The target was a Chloroflexota protein containing the N-terminal domain of the transcription regulator TrmB.

Target sequence: MFGSKQGKQQRLDQYEALLAETPLTAAELAYRLGVPRSTVIRDLPLLEERGLLLSEDEEGRLHMFRRWW

Starting binder, an antibody Fv: VH: QVQLQQWGAGLLKPSETLSLTCAVYGGSVSGSTWSWIRQPPGKGLEWIGEIDKNGRPDYNPSLKSRVTMSVDTSKNQFSLKVSSVTAADTAVYFCARSSNPLPAMDVWGKGTTVTVSS VL: QSVLTQPPSASGTPGQRVSISCSGSSSKIRIYGVWWYQQLPGTAPKLLIFDNKKRPSGVPDRFSGSKSGTSASLAISGLRSEDEADYYCAADVFGVALAVFGTGTKVTVL

Predicted complex (target, then binder):
């Protein structure tokens, strides 16, 4: 109940802040937020709706780029 | 080293509820996220869902309406229930650790064969 | 229909290299963080590869993984009779939020 509507927006803010500091895997994001990896995978397309592009490297780390258009 | 031991009823009639339990040894059920996976005879693997240390589940959408998972921290166990079973639910059922930060099910139980009579 | 497709079988003689592909069923499927399992007959699956190419402790380096775009590959070099098993890829798919297993590949050692 606490933060249910804002809970998702708070998670998205946290992903953005963490990925701005360093590339991380979905599992590492899940660990940092205390949520299942499946939640992170479901959330990540919503970051792209914020104008952020995600690119996976060879070791599964997600690199975040801001869309210039 | 984490090890998993699983058990439950192996023979069911249609419409019954499948109930399986997985005990965690060499670690805490509160230390990880846990999954259930099934494999019908001669077929591939199907992820059923996972449950976190706080008892929050995430289920395969195709099964979500019939699936319940739970964690019992006092017994160091986690469980699966599948309601309204049919012959299509006949499979070997595995419990597994879905550890954070590890990305995948890295420790598996030995499997429990469940047969739903036709 | 399966989201991740593998060849149904592959074979080789001892010492050879065998490769198994794993790909999304369409170009619009963005698979992420591929991992691989070996399933010996009558046993539970064993994790061989995670995060595209990383090996857990105890998995020999003759098992190697790679990923390029929507496609991943498991290679078994120095094939041995004990490698005869079923092999499954698995991945998350962006927007699906579901651990998805591939269709499986039976490896036969001739």
């Amino acid at each position: 109940m606490f933060g249910s509507k804002q809970g998702k927006q708070q998670r998205l803010d946290q992903y953005e802040a963490l990925l701005a500091e360093t590339p991380l895997t979905a599992a590492e994001l899940a660990y940092r937020l205390g949520v299942p990896r499946s939640t992170v995978i479901r959330d990540l397309p919503l970051l792209e709706e914020r104008g952020l592009l995600l690119s996976e490297d060879e070791e599964g780390r997600l690199h975040m780029f801001r869309r210039w258009w | 080293q984490v090890q998993l031991q699983q058990w439950g009823a192996g023979l069911l009639k249609p419409s019954e509820t499948l109930s399986l339990t997985c005990a965690v040894y060499g670690g805490s059920v509160s230390g990880s996220t846990w999954s259930w996976i099934r494999q019908p005879p001669g077929k591939g693997l199907e992820w059923i869902g996972e449950i976190d240390k706080n008892g929050r589940p995430d289920y395969n959408p195709s099964l979500k309406s019939r699936v319940t998972m739970s964690v019992d921290t006092s017994k160091n166990q986690f469980s699966l229930k599948v309601s309204s079973v049919t012959a299509a639910d006949t499979a070997v059922y595995f419990c597994a650790r879905s550890s954070n930060p590890l990305p995948a099910m890295d420790v598996w139980g030995k499997g429990t064969t469940v047969t739903v009579s036709s | 229909q399966s989201v991740l497709t593998q060849p149904p079988s592959a074979s080789g003689t001892p010492g050879q290299r065998v490769s198994i592909s794993c790909s999304g069923s369409s170009s619009k499927i963005r698979i992420y963080g591929v991992w691989w399992y070996q399933q010996l007959p009558g046993t539970a699956p064993k994790l061989l590869i995670f995060d595209n190419k990383k090996r857990p402790s105890g998995v020999p380096d003759r098992f190697s993984g790679s990923k390029s775009g929507t496609s991943a590959s498991l290679a078994i070099s120095g094939l041995r009779s004990e490698d005869e098993a079923d092999y499954y890829c698995a991945a998350d798919v962006f927007g699906v939020a579901l651990a998805v297993f591939g269709t499986g590949t039976k490896v036969t050692v001739l």

The site centred on a helix bearing R37, S38, I41 and R42, flanked by Y31 and an acidic stretch from E56 to E59. Binder residues are always marked heavy or light, and unmarked residues belong to the target; numbering is sequential along each chain. All structures and binding outcomes were computed, and none was measured.

## Mutant 1: light D92W

Light D92, in CDR-L3, formed a salt bridge with R37 and touched I41. With tryptophan there, the interface was predicted to be far weaker than at the start. No reliable pose emerged, but lost charge pairing and added bulk were both plausible causes.

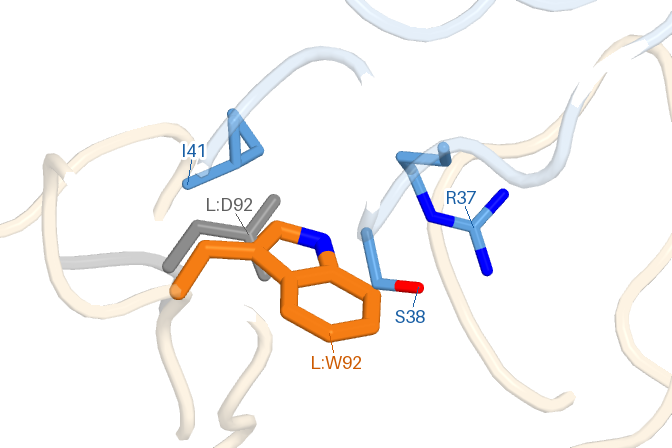
Light D92W beside R37, S38 and I41, with the old side chain gray, the new one orange and the target blue. Only one of the repeated predictions is pictured each time, with dashes for its possible hydrogen bonds; the text goes by what most predictions agree on, which may be fewer bonds.

## Mutant 2: heavy P103E, light Y32R

Heavy P103, in CDR-H3, hydrogen-bonded to R37 through its backbone. Light Y32, in CDR-L1, bonded to the backbones of A26 and G60 and lay against I41, E56 and L62. This mutant was a far weaker predicted binder than the starting design. It could not be placed confidently; either new charge may have been poorly accommodated.

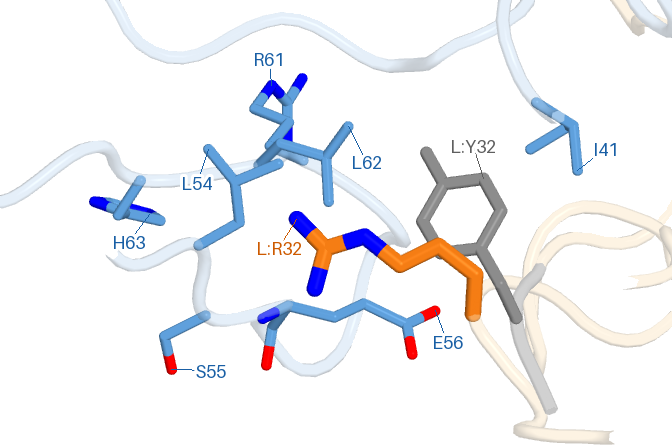
Light Y32R laid onto the earlier pose, near I41, E56, R61 and L62.

## Mutant 3: light N52K, light A97R

Light N52, in CDR-L2, hydrogen-bonded to E56 and the E58 backbone, while light A97, in CDR-L3, touched R42. Together, the replacements severely impaired modelled binding. The pose was uncertain, leaving lost hydrogen bonds and repulsion from R42 as conjectures.

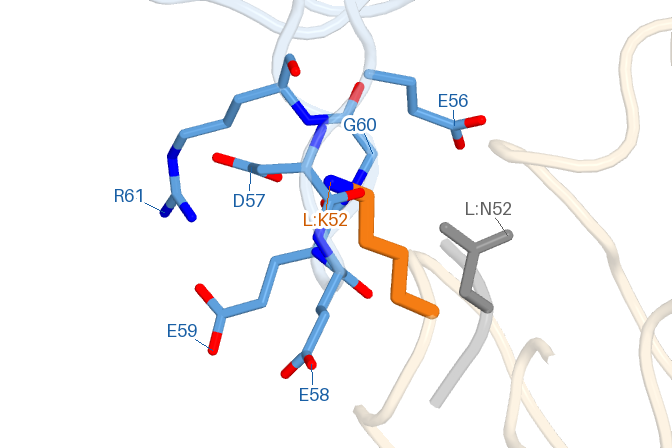
Light N52K laid onto the earlier pose, beside E56, D57, E58 and E59.

## Mutant 4: heavy D58S

Heavy D58, in CDR-H2, made a hydrogen bond to S38 and a salt bridge with R42. Predicted affinity after replacement by serine was reduced. No dependable pose was obtained, but the missing counter-charge for R42 was a likely cause.

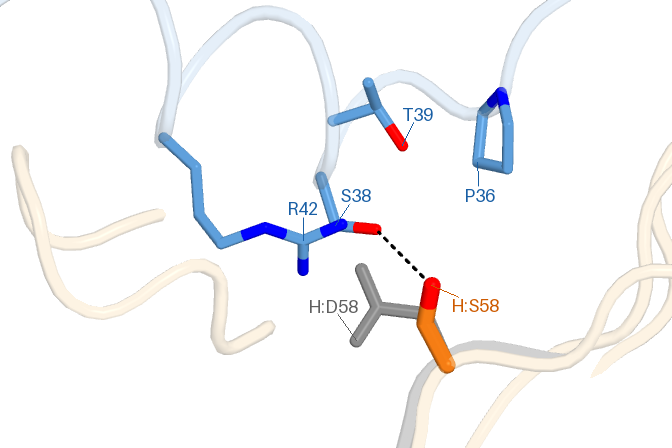
Heavy D58S with P36, S38, T39 and R42.

## Mutant 5: light K53R

Light K53, in CDR-L2, paired with E58 and rested against E59. With arginine, computed binding went up, and this mutant became the current lead. Light R53 formed salt bridges with both glutamates, probably because its broad guanidinium group could span neighbouring carboxylates.

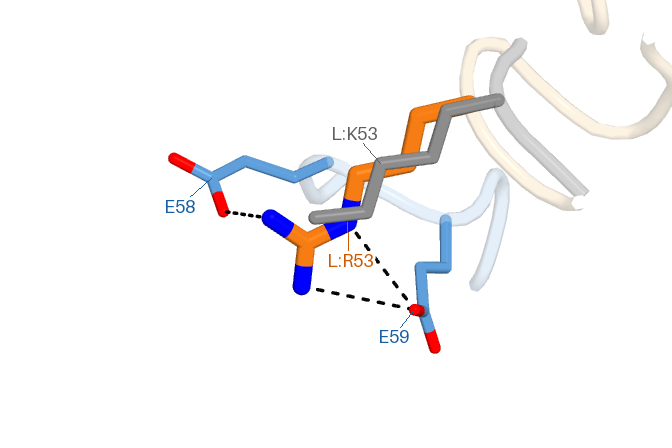
Light K53R with E58 and E59.

## Mutant 6: light D92E

Light D92, which engaged R37 and I41, was lengthened to glutamate. The resulting interface was predicted to bind less well than the current lead's. Light E92 kept both interactions and also leaned on R37, so the contacts did not explain the loss. The longer chain may have fitted less comfortably.

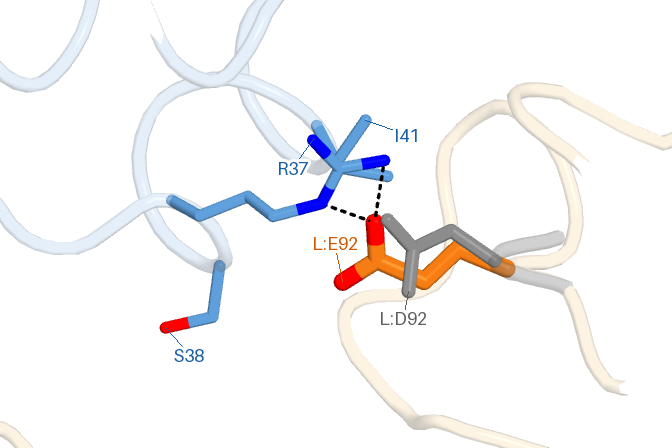
Light D92E with R37, S38 and I41.

## Mutant 7: light G33S, light K54R, light L98F

Light G33 (CDR-L1) bonded to E56 through its backbone, light K54 (CDR-L2) touched E59, and light L98 (CDR-L3) lay against S38 and I41. The mutant was a far weaker computed binder than the current lead.

Light S33 added a hydrogen bond to E56, and light R54 paired with E59 but approached the like-charged R61. Light F98 made no stable contact, and light Y32 lost A26 and I41 while gaining L44. Disturbed packing or repulsion may have outweighed the new bonds, though no replacement was isolated.

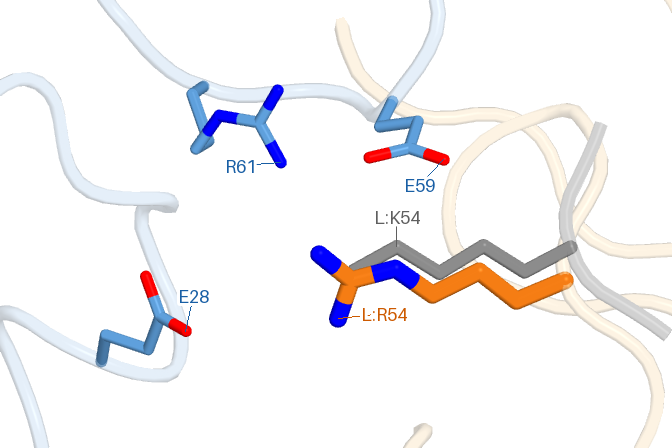
Light K54R with E28, E59 and R61.

## Mutant 8: light R53N, light L98D

Light R53 bridged E58 and E59, and light L98 covered S38 and I41. Introduced together, these replacements greatly impaired predicted binding. No pose could be trusted; removing a charge from the acidic loop's edge and adding one beside nonpolar I41 could each have contributed.

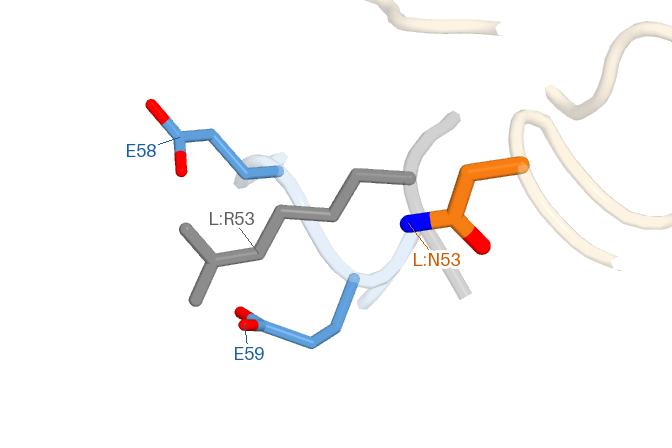
Light R53N with E58 and E59.

## Mutant 9: light L98S

Light L98, against S38 and I41, was replaced alone by serine. Expected affinity was reduced. Light S98 reached only S38, and light Y32 lost its bond to the G60 backbone, suggesting that leucine's nonpolar bulk helped seat the light chain.

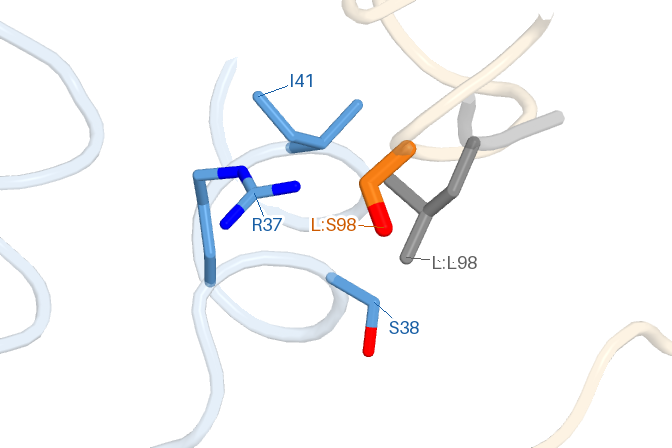
Light L98S with R37, S38 and I41.

## Mutant 10: heavy K53P, light A99T

Neither heavy K53 (CDR-H2) nor light A99 (CDR-L3) touched the target consistently. With both replaced, modelled binding rose sharply, making this the current lead.

Heavy P53 met P36, while light T99 still lacked a stable contact. Light N52 gained packing against E58 and light F94 against E48, although heavy D58 lost its S38 bond and light D92 its I41 contact. These modest shifts hardly explained so large a gain; either replacement may have favored a better loop shape.

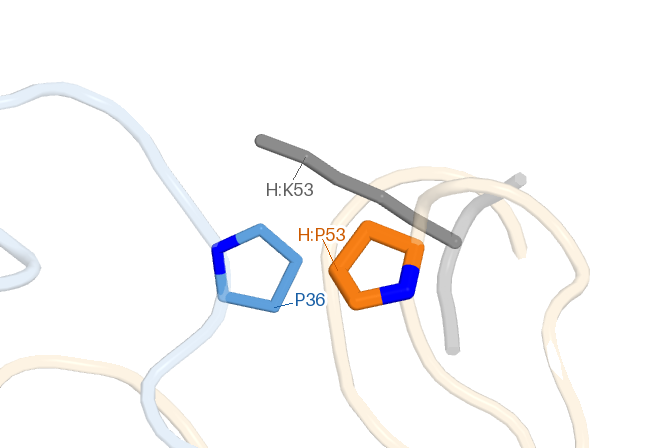
Heavy K53P beside P36, with the old binder laid onto the new pose.

## Mutant 11: heavy P53Q, light Y32L, light A97V

Heavy P53 touched P36, light Y32 lay among A26, I41, E56, G60 and L62, and light A97 met R42. The mutant interface was predicted to bind better, and all three replacements entered the current lead.

Heavy Q53 retained P36, light L32 touched only I41, and light V97 reached S38 as well as R42. Heavy E50 gained a salt bridge with R37, and heavy D52 and heavy N100 gained hydrogen bonds to S38 and the V35 backbone, respectively. Closer heavy-chain engagement may have offset the lost tyrosine contacts, but no single replacement could be credited.

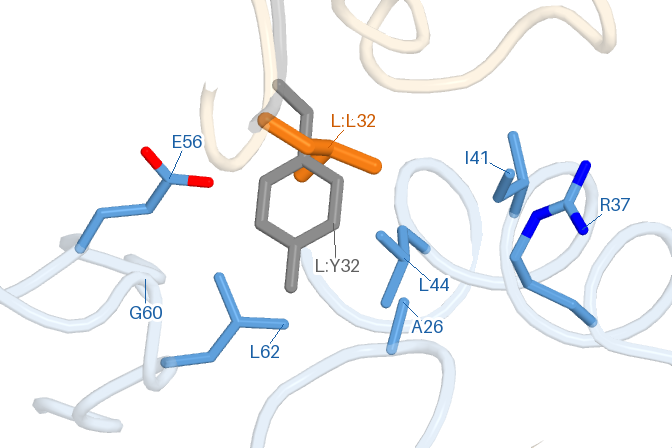
Light Y32L among A26, I41, E56, G60 and L62.

## Mutant 12: heavy N100W, light G33R

Heavy N100, in CDR-H3, touched Y31 and bonded to the V35 backbone; light G33 bonded to E56. This binder was predicted to be far weaker than the current lead. Heavy W100 lay against A27, A30 and Y31. Light R33 kept the backbone bond and touched T25, but sat close to R37. Repulsion there, or the bulk of either replacement, may have shifted CDR-H2, where heavy D52 lost its S38 bond and heavy Q53 left P36.

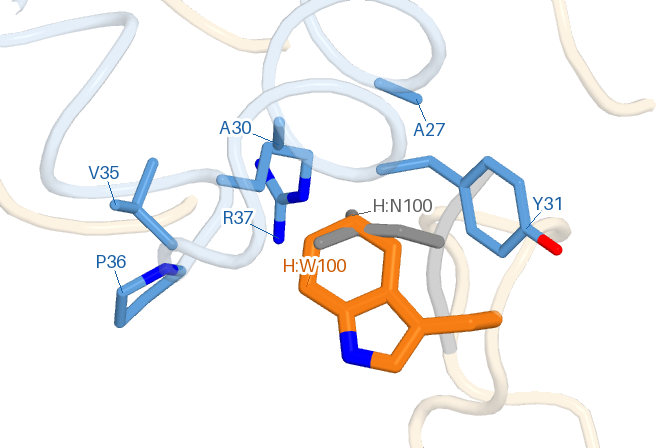
Heavy N100W with A27, A30, Y31, V35 and R37.

## Mutant 13: heavy N100V

Heavy N100, the partner of Y31 and V35, was changed alone to valine. This had essentially no effect on computed binding, and the current lead was kept. Heavy V100 contacted A27, A30, Y31 and R37, so added packing apparently compensated for the lost hydrogen bond.

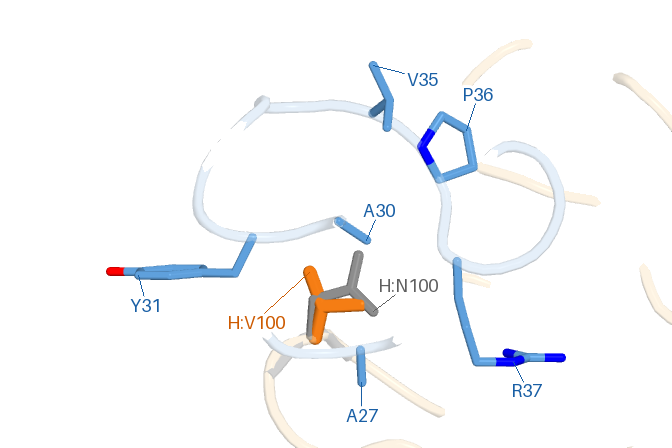
Heavy N100V with A27, A30, Y31, V35 and R37.

## Mutant 14: light F94I

Light F94, in CDR-L3, spread across L44, P45, E48 and L54. Predicted affinity with isoleucine was lower. Light I94 retained only P45 and, despite some new contacts elsewhere, heavy E50 lost its bridge to R37. The smaller, branched side chain probably could not cover the patch as the ring had.

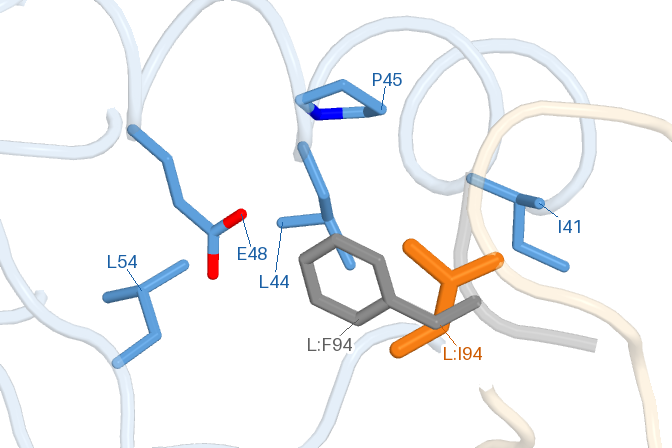
Light F94I with I41, L44, P45, E48 and L54.

## Mutant 15: heavy R56P, light L32I, light G95F

Heavy R56 (CDR-H2) lay against the like-charged R42, light L32 touched I41, and light G95 (CDR-L3) grazed I41, R42 and P45. With these replacements, modelled binding fell steeply. No convincing pose remained to separate their effects; crowding by phenylalanine or backbone restriction by proline was plausible.

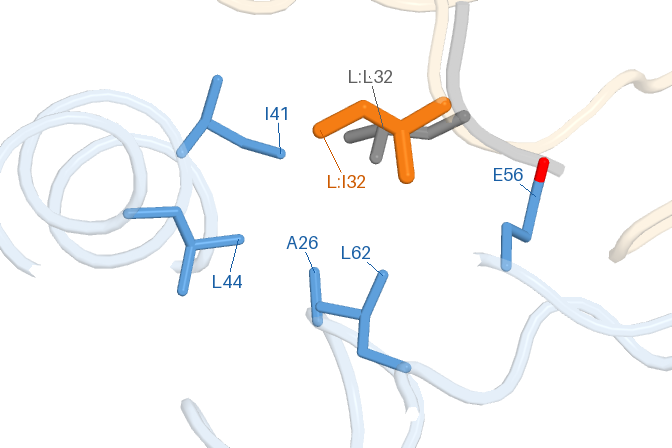
Light L32I with A26, I41, L44, E56 and L62.

## The final design

Mutant 11 was the best overall, with far better predicted binding than the start. It carried heavy K53Q and light Y32L, K53R, A97V and A99T.

Final sequence: VH: QVQLQQWGAGLLKPSETLSLTCAVYGGSVSGSTWSWIRQPPGKGLEWIGEIDQNGRPDYNPSLKSRVTMSVDTSKNQFSLKVSSVTAADTAVYFCARSSNPLPAMDVWGKGTTVTVSS VL: QSVLTQPPSASGTPGQRVSISCSGSSSKIRILGVWWYQQLPGTAPKLLIFDNRKRPSGVPDRFSGSKSGTSASLAISGLRSEDEADYYCAADVFGVVLTVFGTGTKVTVL

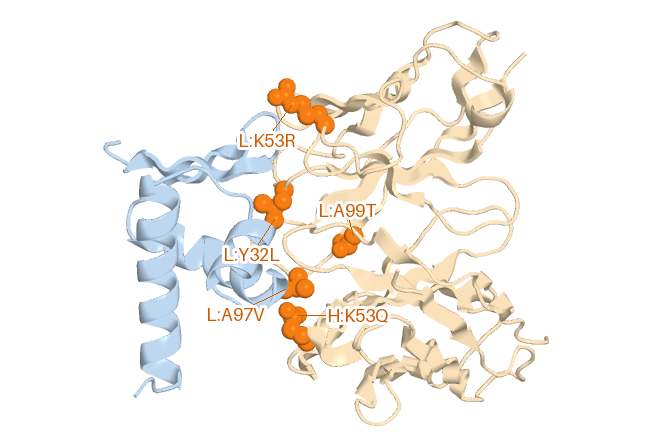
The final complex, with the target pale blue, the binder pale orange and side chains that differ from the start as orange spheres.

The predictions favored acidic residues facing the helix: heavy E50 and light D92 at R37, and heavy D58 at R42. Length mattered too, since aspartate outperformed glutamate at light 92. The acidic stretch suited basic partners, notably arginine at light 53, alongside hydrogen bonds from light N52.

For packing, they favored an aromatic ring at light 94 and leucine at light 98, while heavy 100 accepted asparagine or valine. Heavy Q53 and light L32, V97 and T99 were supported only in combination. The predictions argued against removing the charges that met R37 and R42 or shrinking light 94 and 98. More tentatively, they discouraged replacing the glycines at light 33 and 95 or adding positive charge near the target's arginines.